The binder covers a patch of strands and loops on an Apple domain-containing protein from Toxocara canis. The strands present a tyrosine, a glutamate and several hydrophobic side chains, while the loops are rich in arginine and lysine.

The target sequence is: MCSAFASLLDCYNFYAGYYLLRSGNVIIPHVESVDSCLQKCANAEELYGFICRSVMVENKRNNCVLSKWDRLSRPDRFMRSNKFHINYYERICDLEQVCN

The starting design is a minibinder of 92 residues: NNAELIRKLMKEIRKLLAKLRKAAKNGLKISLIDIERISPDVFIVAYRDFNGRPTVLSADTSGAKTPKEMARKIVKQIVKVETKKILAELAQ

Backbone model:
């Protein structure tokens, strides 16, 4: 039996004002939205050849940074800013939540 | 080539922060940790704040043509953020 579909954002934990230093695998400039960034992470294996575990969004220029690393795999690189111009989204579920 | 730009930029930022520390009679614990370029004009800058605590900001260097100019823009933004933190604390 199918469970309810999770929204894309429900599969991420949000950490306002955080960044994972030197951990970006792909940088996508000028994204239209945070949702576009999260969607590219969900599809990163197909699009870029790696499993994306986290996303950093820089809001002044709408830069999207996809990473195969996360806070747990590189805790020494997880840094806090007092400004929310950079934000961190950590993947927490398998995005294949579609019924067989 | 990005590596050479980053090396020159870090050197210039460190020079400016050292001057700032001297001007404050070494009372500020500010220093550069690392820098990462995420677009032609935007850098993620990790640094120790005036109290020596690690933090990060995004810095826009648009209009800068040289590593020295980029460093000035970055340090100006760092000082602005750190000064705002002090002023907010004093207003309590």
């Amino acid at each position: 039996m199918c469970s309810a579909f999770a929204s894309l954002l429900d599969c991420y934990n949000f950490y306002a004002g955080y960044y994972l230093l030197r951990s970006g695998n792909v940088i996508i400039p000028h994204v239209e939205s945070v949702d576009s960034c999260l969607q590219k992470c969900a599809n990163a294996e197909e699009l870029y050849g790696f499993i994306c575990r986290s996303v950093m969004v820089e809001n002044k220029r709408n830069n999207c940074v996809l990473s195969k690393w996360d806070r747990l795999s590189r805790p020494d690189r997880f840094m806090r800013s007092n400004k929310f111009h950079i934000n961190y989204y950590e993947r927490i579920c398998d995005l294949e939540q579609v019924c067989n | 080539n990005n590596a050479e730009l980053i090396r020159k930029l870090m050197k210039e930022i460190r020079k400016l922060l050292a001057k700032l520390r001297k001007a404050a009679k070494n009372g500020l614990k500010i220093s550069l940790i690392d820098i990462e370029r995420i677009s032609p004009d935007v850098f993620i800058v990790a640094y120790r704040d005036f109290n020596g605590r690690p933090t990060v900001l995004s810095a826009d260097t648009s209009g800068a043509k040289t590593p020295k100019e980029m460093a000035r823009k970055i340090v100006k933004q760092i000082v602005k953020v750190e000064t705002k933190k002090i002023l907010a604390e004093l207003a309590q």

Three binder strands make most of the initial contact. The first meets target Tyr19, Arg22 and Ile27, the second rests against target Tyr19, Leu21 and Met79, and the third runs along target Met79 to Ser81 and reaches target Arg61. The binder's second helix touches target Lys83.

Each design applies one or more swaps to the reference, the best binder so far. All structures and outcomes here come from computational predictions of the interface, and none has been confirmed by experiment.

## Design 1: Positions 55 and 85

What does Thr55→Val + Lys85→Arg do? The design is predicted to bind more tightly and becomes the reference. On the third strand, valine gives up threonine's hydrogen bond to the backbone of target Arg80 and settles against target Asn82. On the second helix, arginine also leans on Asn82, which lysine only grazed, and binder Val56 gains a backbone hydrogen bond to it. A closer fit around this loop probably helps, though neither swap can be credited alone.

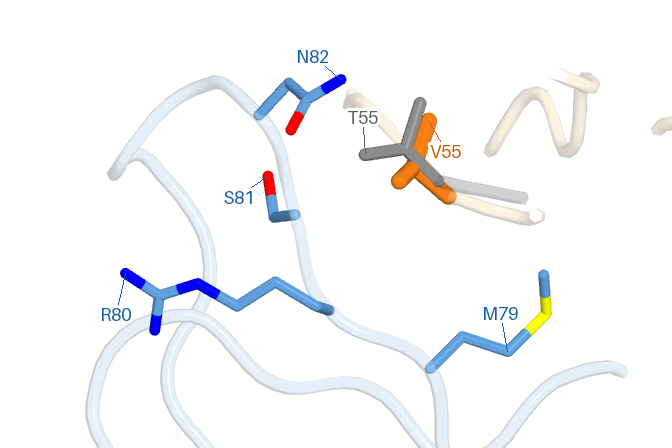
Thr55→Val, with the old side chain gray, the new one orange, and target Met79, Arg80, Ser81 and Asn82 blue. In every panel, a dashed line is a polar contact in that particular model; the description keeps to bonds found in a majority of the models.

## Design 2: Position 33

Does Ile33→Leu make a difference? Predicted binding is about the same, so the reference stays. Neither side chain holds a lasting contact with the target from this first-strand position, which may be why the change of shape matters little.

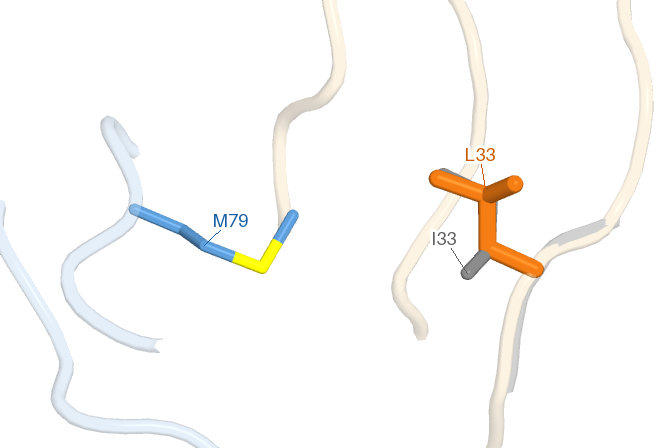
Ile33→Leu, shown with target Met79.

## Design 3: Position 38

How does Ile38→Leu fare? It is predicted to bind about as tightly as the reference and is not kept. On the first strand, isoleucine touches target Ile27, Glu58 and Asn63. Leucine keeps the last two and exchanges Ile27 for target Val65, apparently an even trade of hydrophobic neighbours.

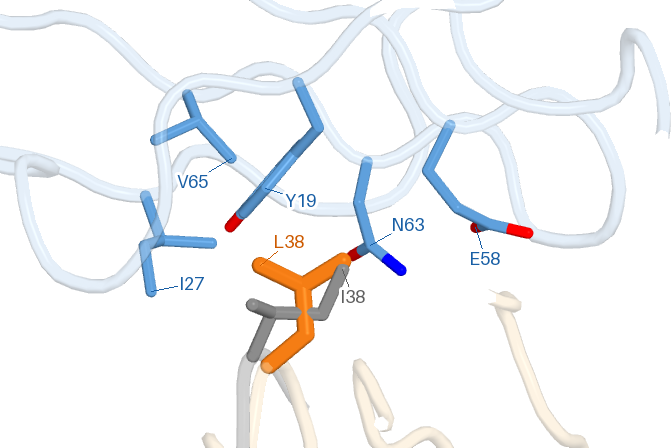
Ile38→Leu among target Ile27, Glu58, Asn63 and Val65.

## Design 4: Positions 44 and 77

What follows from Ile44→Arg + Gln77→Asn? The pair is predicted to bind far more weakly and is dropped. In the reference, Ile44 on the second strand rests on target Tyr19, while Gln77 on the second helix only brushes target Lys83. The variant cannot be placed reliably, so its contacts are unknown. Putting a long, charged side chain into a hydrophobic contact is the likelier cause.

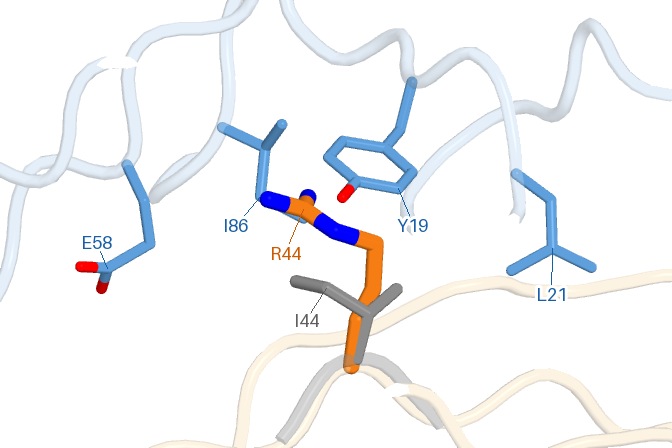
Ile44→Arg laid onto the reference pose, with target Tyr19, Leu21, Glu58 and Ile86.

## Design 5: Positions 42 and 62

Where does Val42→Asn + Ser62→Asp lead? Predicted binding is essentially unchanged, and the reference stands. Asparagine on the second strand touches target Glu58 and Arg61, as valine did. In a binder loop, aspartate turns serine's hydrogen bond with Arg61 into a salt bridge. Binder Asp60 also gains a salt bridge to target Lys60, while binder Val81 loses contact with target Lys83. Exposed charge pairs compete with water, which may explain why they bring no net gain.

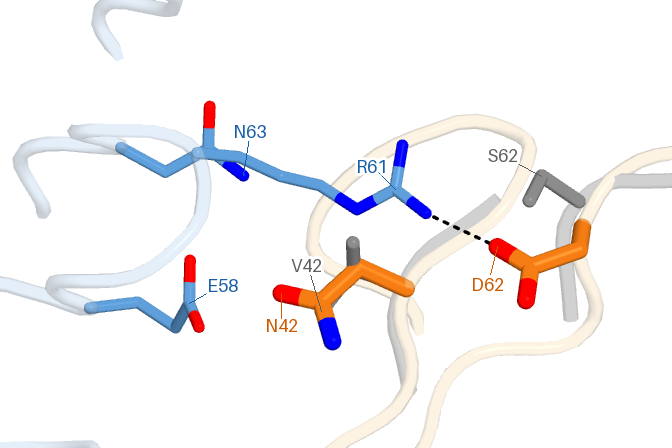
Val42→Asn + Ser62→Asp beside target Glu58, Arg61 and Asn63.

## Design 6: Position 44

What about Ile44→Glu? This design is predicted to bind much more weakly and is set aside. No trustworthy pose emerges, but the single swap ties the loss to position 44. Both charges have now fared badly here, suggesting that the ring of target Tyr19 needs a nonpolar partner.

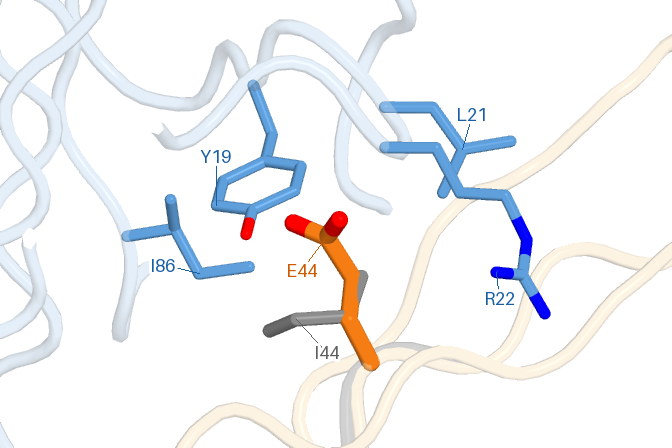
Ile44→Glu laid onto the reference pose, with target Tyr19, Leu21, Arg22 and Ile86.

## Design 7: Positions 35 and 36

How does the first strand take Ile35→Val + Glu36→Lys? Far weaker binding is predicted, and neither swap is kept. In the reference, Ile35 hydrogen-bonds to target Arg22 through its backbone, which valine could also do. Binder Glu36 lies against target Tyr19 and Arg22, hydrogen-bonding to the tyrosine and to the arginine's backbone. The new pose is uncertain, but lysine is the natural suspect, since its side chain cannot accept hydrogen bonds and brings positive charge near Arg22.

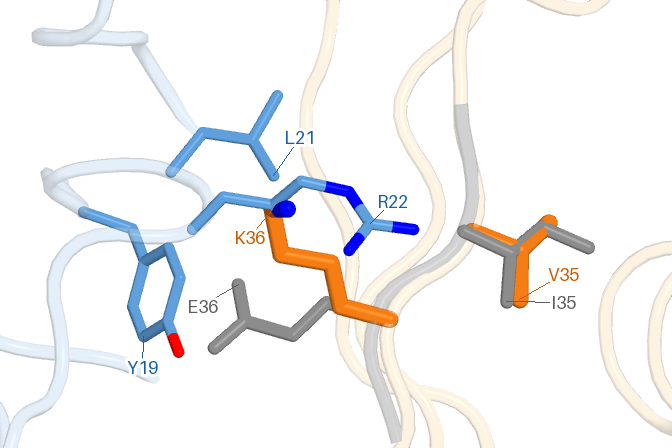
Ile35→Val + Glu36→Lys laid onto the reference pose, with target Tyr19, Leu21 and Arg22.

## Design 8: Positions 38 and 42

What is the effect of Ile38→Glu + Val42→Ile? The design is predicted to bind far more weakly and is discarded. Both original residues touch target Glu58, and Ile38 also meets target Ile27. Without a dependable pose the cause is an inference, but glutamate would place a negative charge beside another and spoil a hydrophobic contact. The extra carbon at position 42 might also crowd the site.

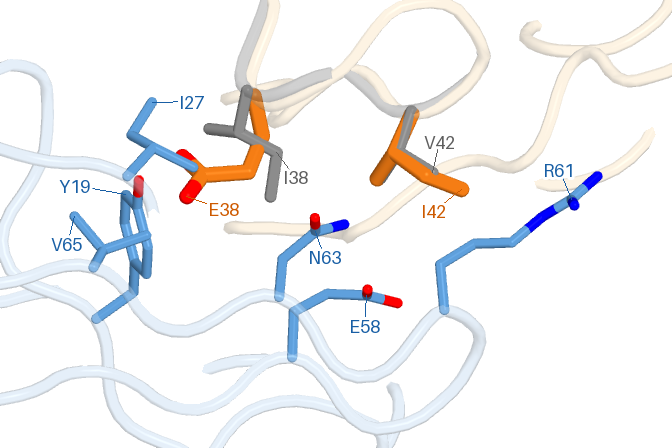
Ile38→Glu + Val42→Ile laid onto the reference pose, with target Ile27, Glu58, Arg61 and Asn63.

## Design 9: Positions 34 and 85

Does Asp34→Leu + Arg85→Gln shift the prediction? Yes, the pair is predicted to bind much more weakly, so the reference holds. Asp34 on the first strand forms a salt bridge with target Arg22, and binder Arg85 rests on target Asn82. The variant's placement is unresolved. Leucine cannot make that salt bridge, a plausible reason for the loss, although glutamine may contribute.

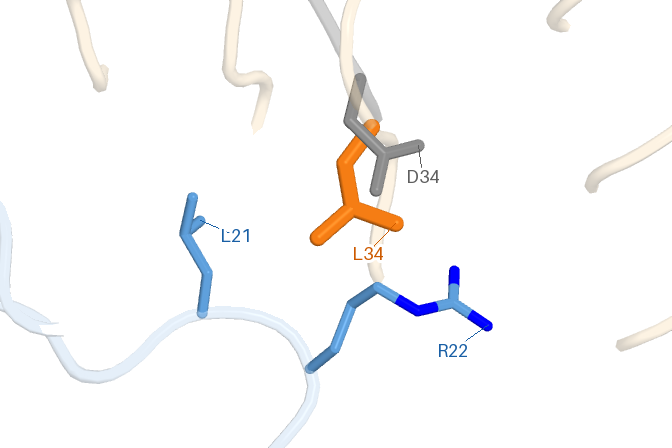
Asp34→Leu with target Leu21 and Arg22.

## Design 10: Positions 37 and 60

What comes of Arg37→Tyr + Asp60→Glu? It is predicted to bind more tightly, and both swaps enter the reference. Position 37 on the first strand only skims target Ile27, before and after. On the third strand, glutamate keeps the salt bridge to target Arg61 and also lies against target Lys60. Binder Ser58 gains a hydrogen bond to target Glu58, while binder Val56 loses its bond to target Asn82. Glutamate's longer reach may explain the gain, but the swaps are not tested separately.

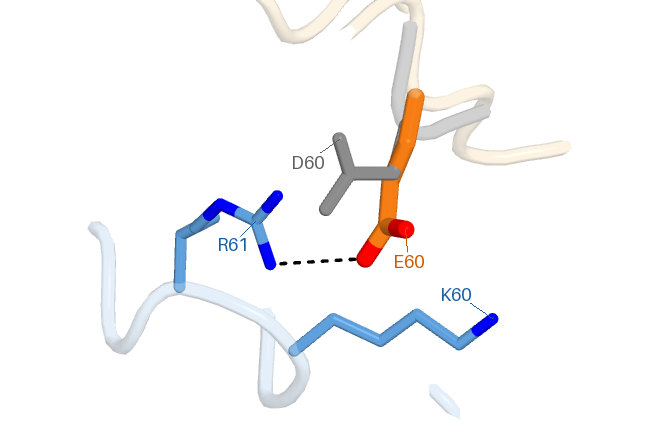
Asp60→Glu beside target Lys60 and Arg61.

## Design 11: Positions 81 and 82

How does the second helix respond to Val81→Leu + Glu82→Phe? The result is predicted to bind more weakly and is not carried forward. Leucine preserves valine's contacts with target Asn82 and Lys83. Phenylalanine loses glutamate's hydrogen bond to target Asn82 and finds no stable partner, and binder Arg85 slips off that asparagine too. These losses seem to outweigh the returning backbone bond from binder Val56.

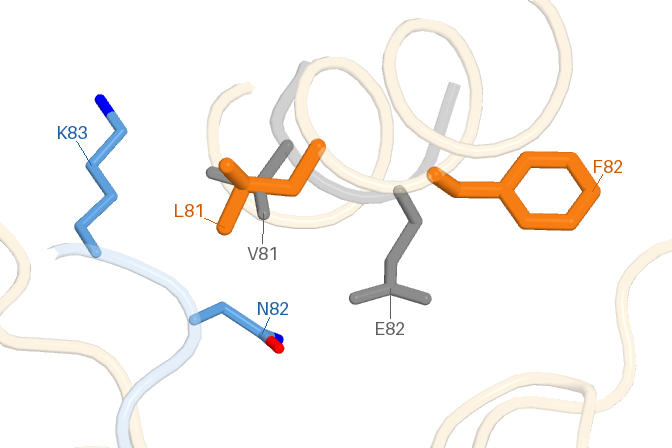
Val81→Leu + Glu82→Phe beside target Asn82 and Lys83.

## Design 12: Positions 34 and 44

What happens with Asp34→Asn + Ile44→Tyr? Predicted binding is far weaker, and the reference is retained. Asparagine lacks the charge for the salt bridge to target Arg22, and tyrosine may be too bulky for isoleucine's place against target Tyr19. Either could be responsible, and there is no reliable pose to help decide.

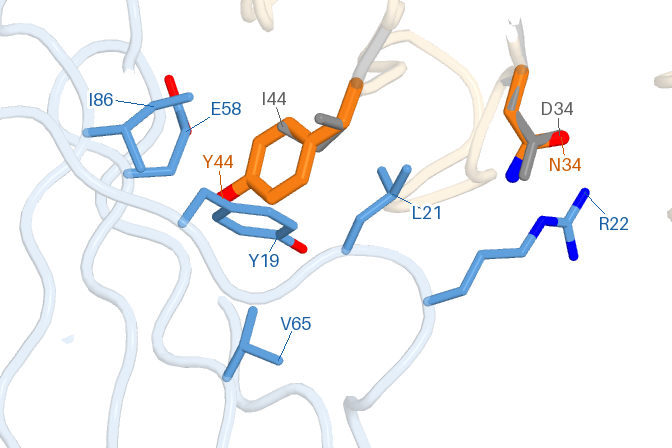
Asp34→Asn + Ile44→Tyr laid onto the reference pose, with target Tyr19, Leu21, Arg22 and Glu58.

## Design 13: Positions 35 and 47

How does Ile35→Thr + Tyr47→Phe compare? It is predicted to bind more weakly and is left behind. Threonine keeps the backbone hydrogen bond to target Arg22. On the second strand, phenylalanine loses only tyrosine's glancing touch on target Asn82. These small contact changes do not explain the result.

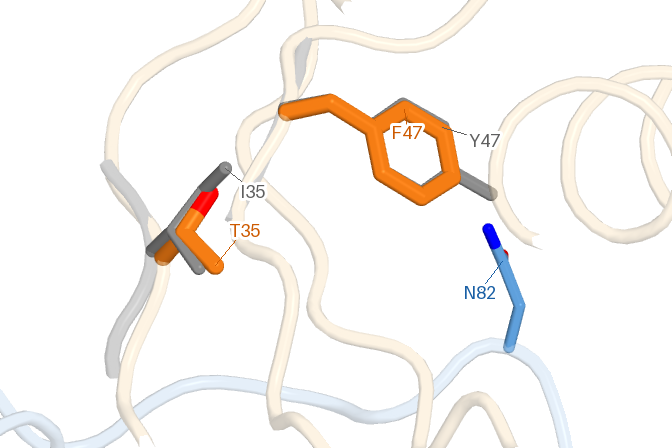
Ile35→Thr + Tyr47→Phe, shown with target Asn82.

## Design 14: Position 60

What does Glu60→Tyr change? The design is predicted to bind more tightly and takes over as the reference. The salt bridge to target Arg61 disappears, but tyrosine lies against target Glu58, Lys60 and Arg61. It also hydrogen-bonds to Glu58, as binder Ser58 stops doing so. An aromatic ring offers a broad face to long lysine and arginine side chains, and together with the hydroxyl this appears to be worth more than the charge pair.

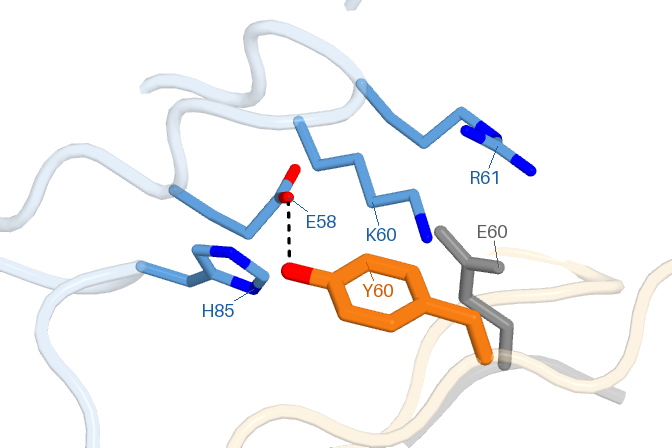
Glu60→Tyr among target Glu58, Lys60, Arg61 and His85.

## Design 15: Positions 58 and 82

Where does Ser58→Phe + Glu82→Ile land? The pair is predicted to bind far more weakly and is rejected. Ser58 on the third strand lightly touches target Glu58, His85 and Ile86, so a phenyl ring may not fit there. Isoleucine also removes the side-chain hydrogen bond to target Asn82. Both explanations are tentative because the variant has no well-defined pose.

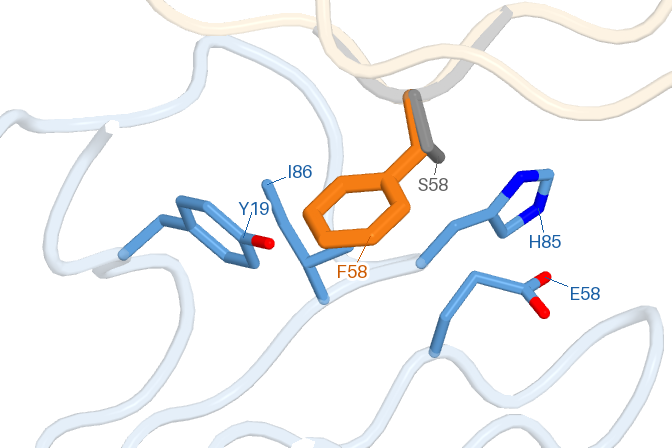
Ser58→Phe laid onto the reference pose, with target Tyr19, Glu58, His85 and Ile86.

## Design 16: Position 85

Does Arg85→Thr matter? Predicted binding stays about level, and arginine remains. Where arginine rests against target Asn82, threonine forms a hydrogen bond to it, so one interaction seems to stand in for the other.

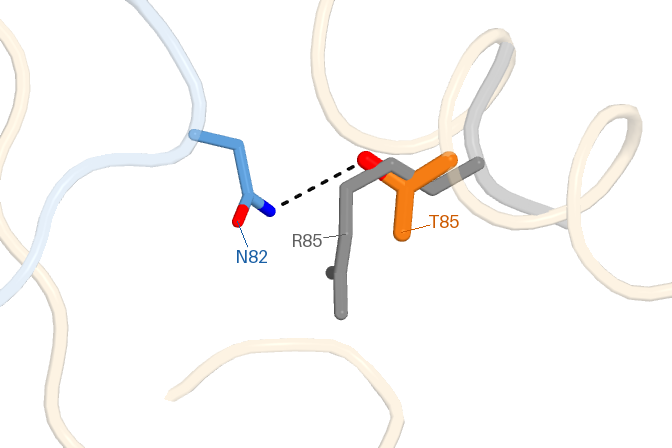
Arg85→Thr beside target Asn82.

## Design 17: Positions 34 and 41

What results from Asp34→Glu + Asp41→Trp? This design is predicted to bind more weakly and is not adopted. Glutamate keeps the salt bridge to target Arg22 and adds contact with target Leu21. In a binder loop, tryptophan forfeits aspartate's salt bridge to target Arg61 and makes no consistent contact in return. That loss is the more likely cause.

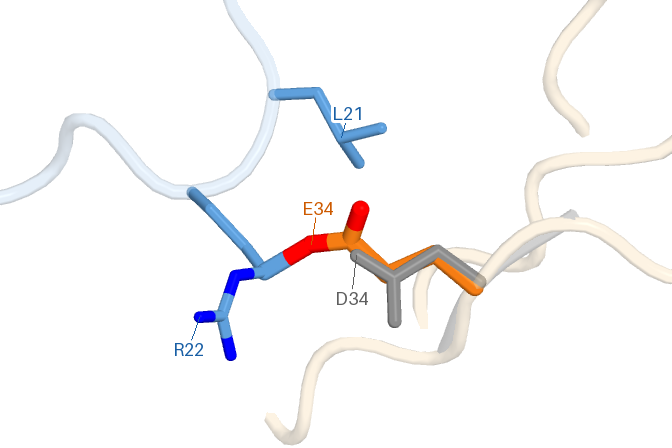
Asp34→Glu beside target Leu21 and Arg22.

## Design 18: Positions 34 and 81

How does Asp34→Gln + Val81→Trp turn out? It is predicted to bind much more weakly, leaving the reference in place. Glutamine removes the charge facing target Arg22, and tryptophan adds considerable bulk where valine meets target Asn82. The pose is too uncertain to read. Every design that neutralizes position 34 suffers a large predicted loss, though each carries a second swap.

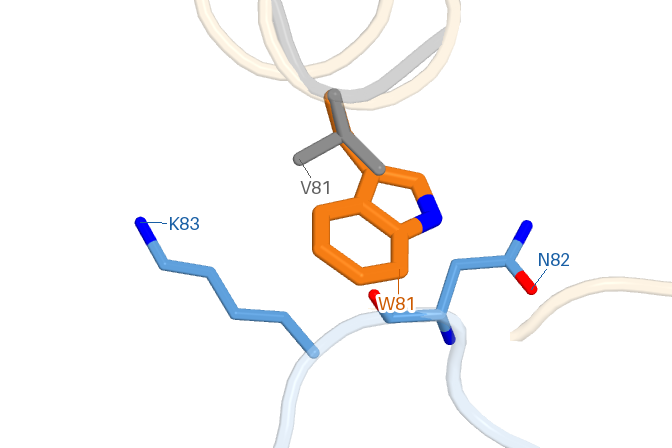
Val81→Trp laid onto the reference pose, with target Asn82 and Lys83.

## What this target wants

The best design overall is design 14, which is predicted to bind far more tightly than the start. It carries Arg37→Tyr + Thr55→Val + Asp60→Tyr + Lys85→Arg.

Its sequence is: NNAELIRKLMKEIRKLLAKLRKAAKNGLKISLIDIEYISPDVFIVAYRDFNGRPVVLSAYTSGAKTPKEMARKIVKQIVKVETKRILAELAQ

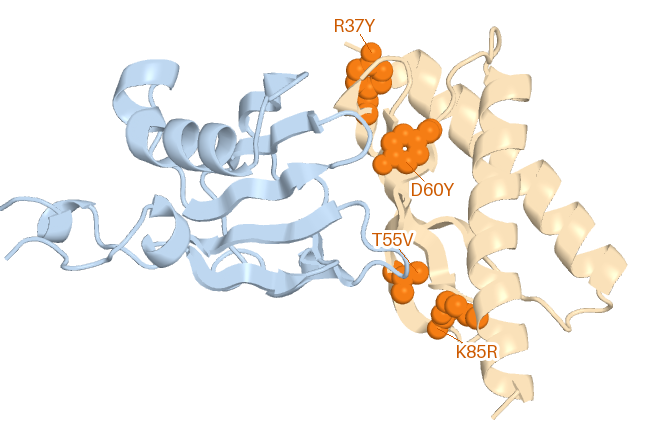
The whole final complex, with the target pale blue, the binder pale orange and the side chains that differ from the start as orange spheres.

The predictions favor hydrophobic side chains of modest size across the binder's strands: Ile44 on target Tyr19, and isoleucine or leucine at 38 near target Ile27 and Val65. Binder Ala46 and Val56 cover target Met79, though neither is varied. Around this centre, the predictions favor acids, with binder Asp34 and Glu36 at target Arg22 and Tyr19, and binder Asp41 at target Arg61.

At binder position 60, tyrosine is preferred to glutamate, spanning target Glu58, Lys60 and Arg61. Target Asn82 is best served by binder Val55 and Val81, a hydrogen-bonding Glu82, and arginine or threonine at 85.

The clearest thing to avoid is charge at binder position 44. Paired swaps also argue against removing the negative charge at 34, reversing it at 36, introducing it at 38, or placing large rings at 41, 44, 58, 81 and 82.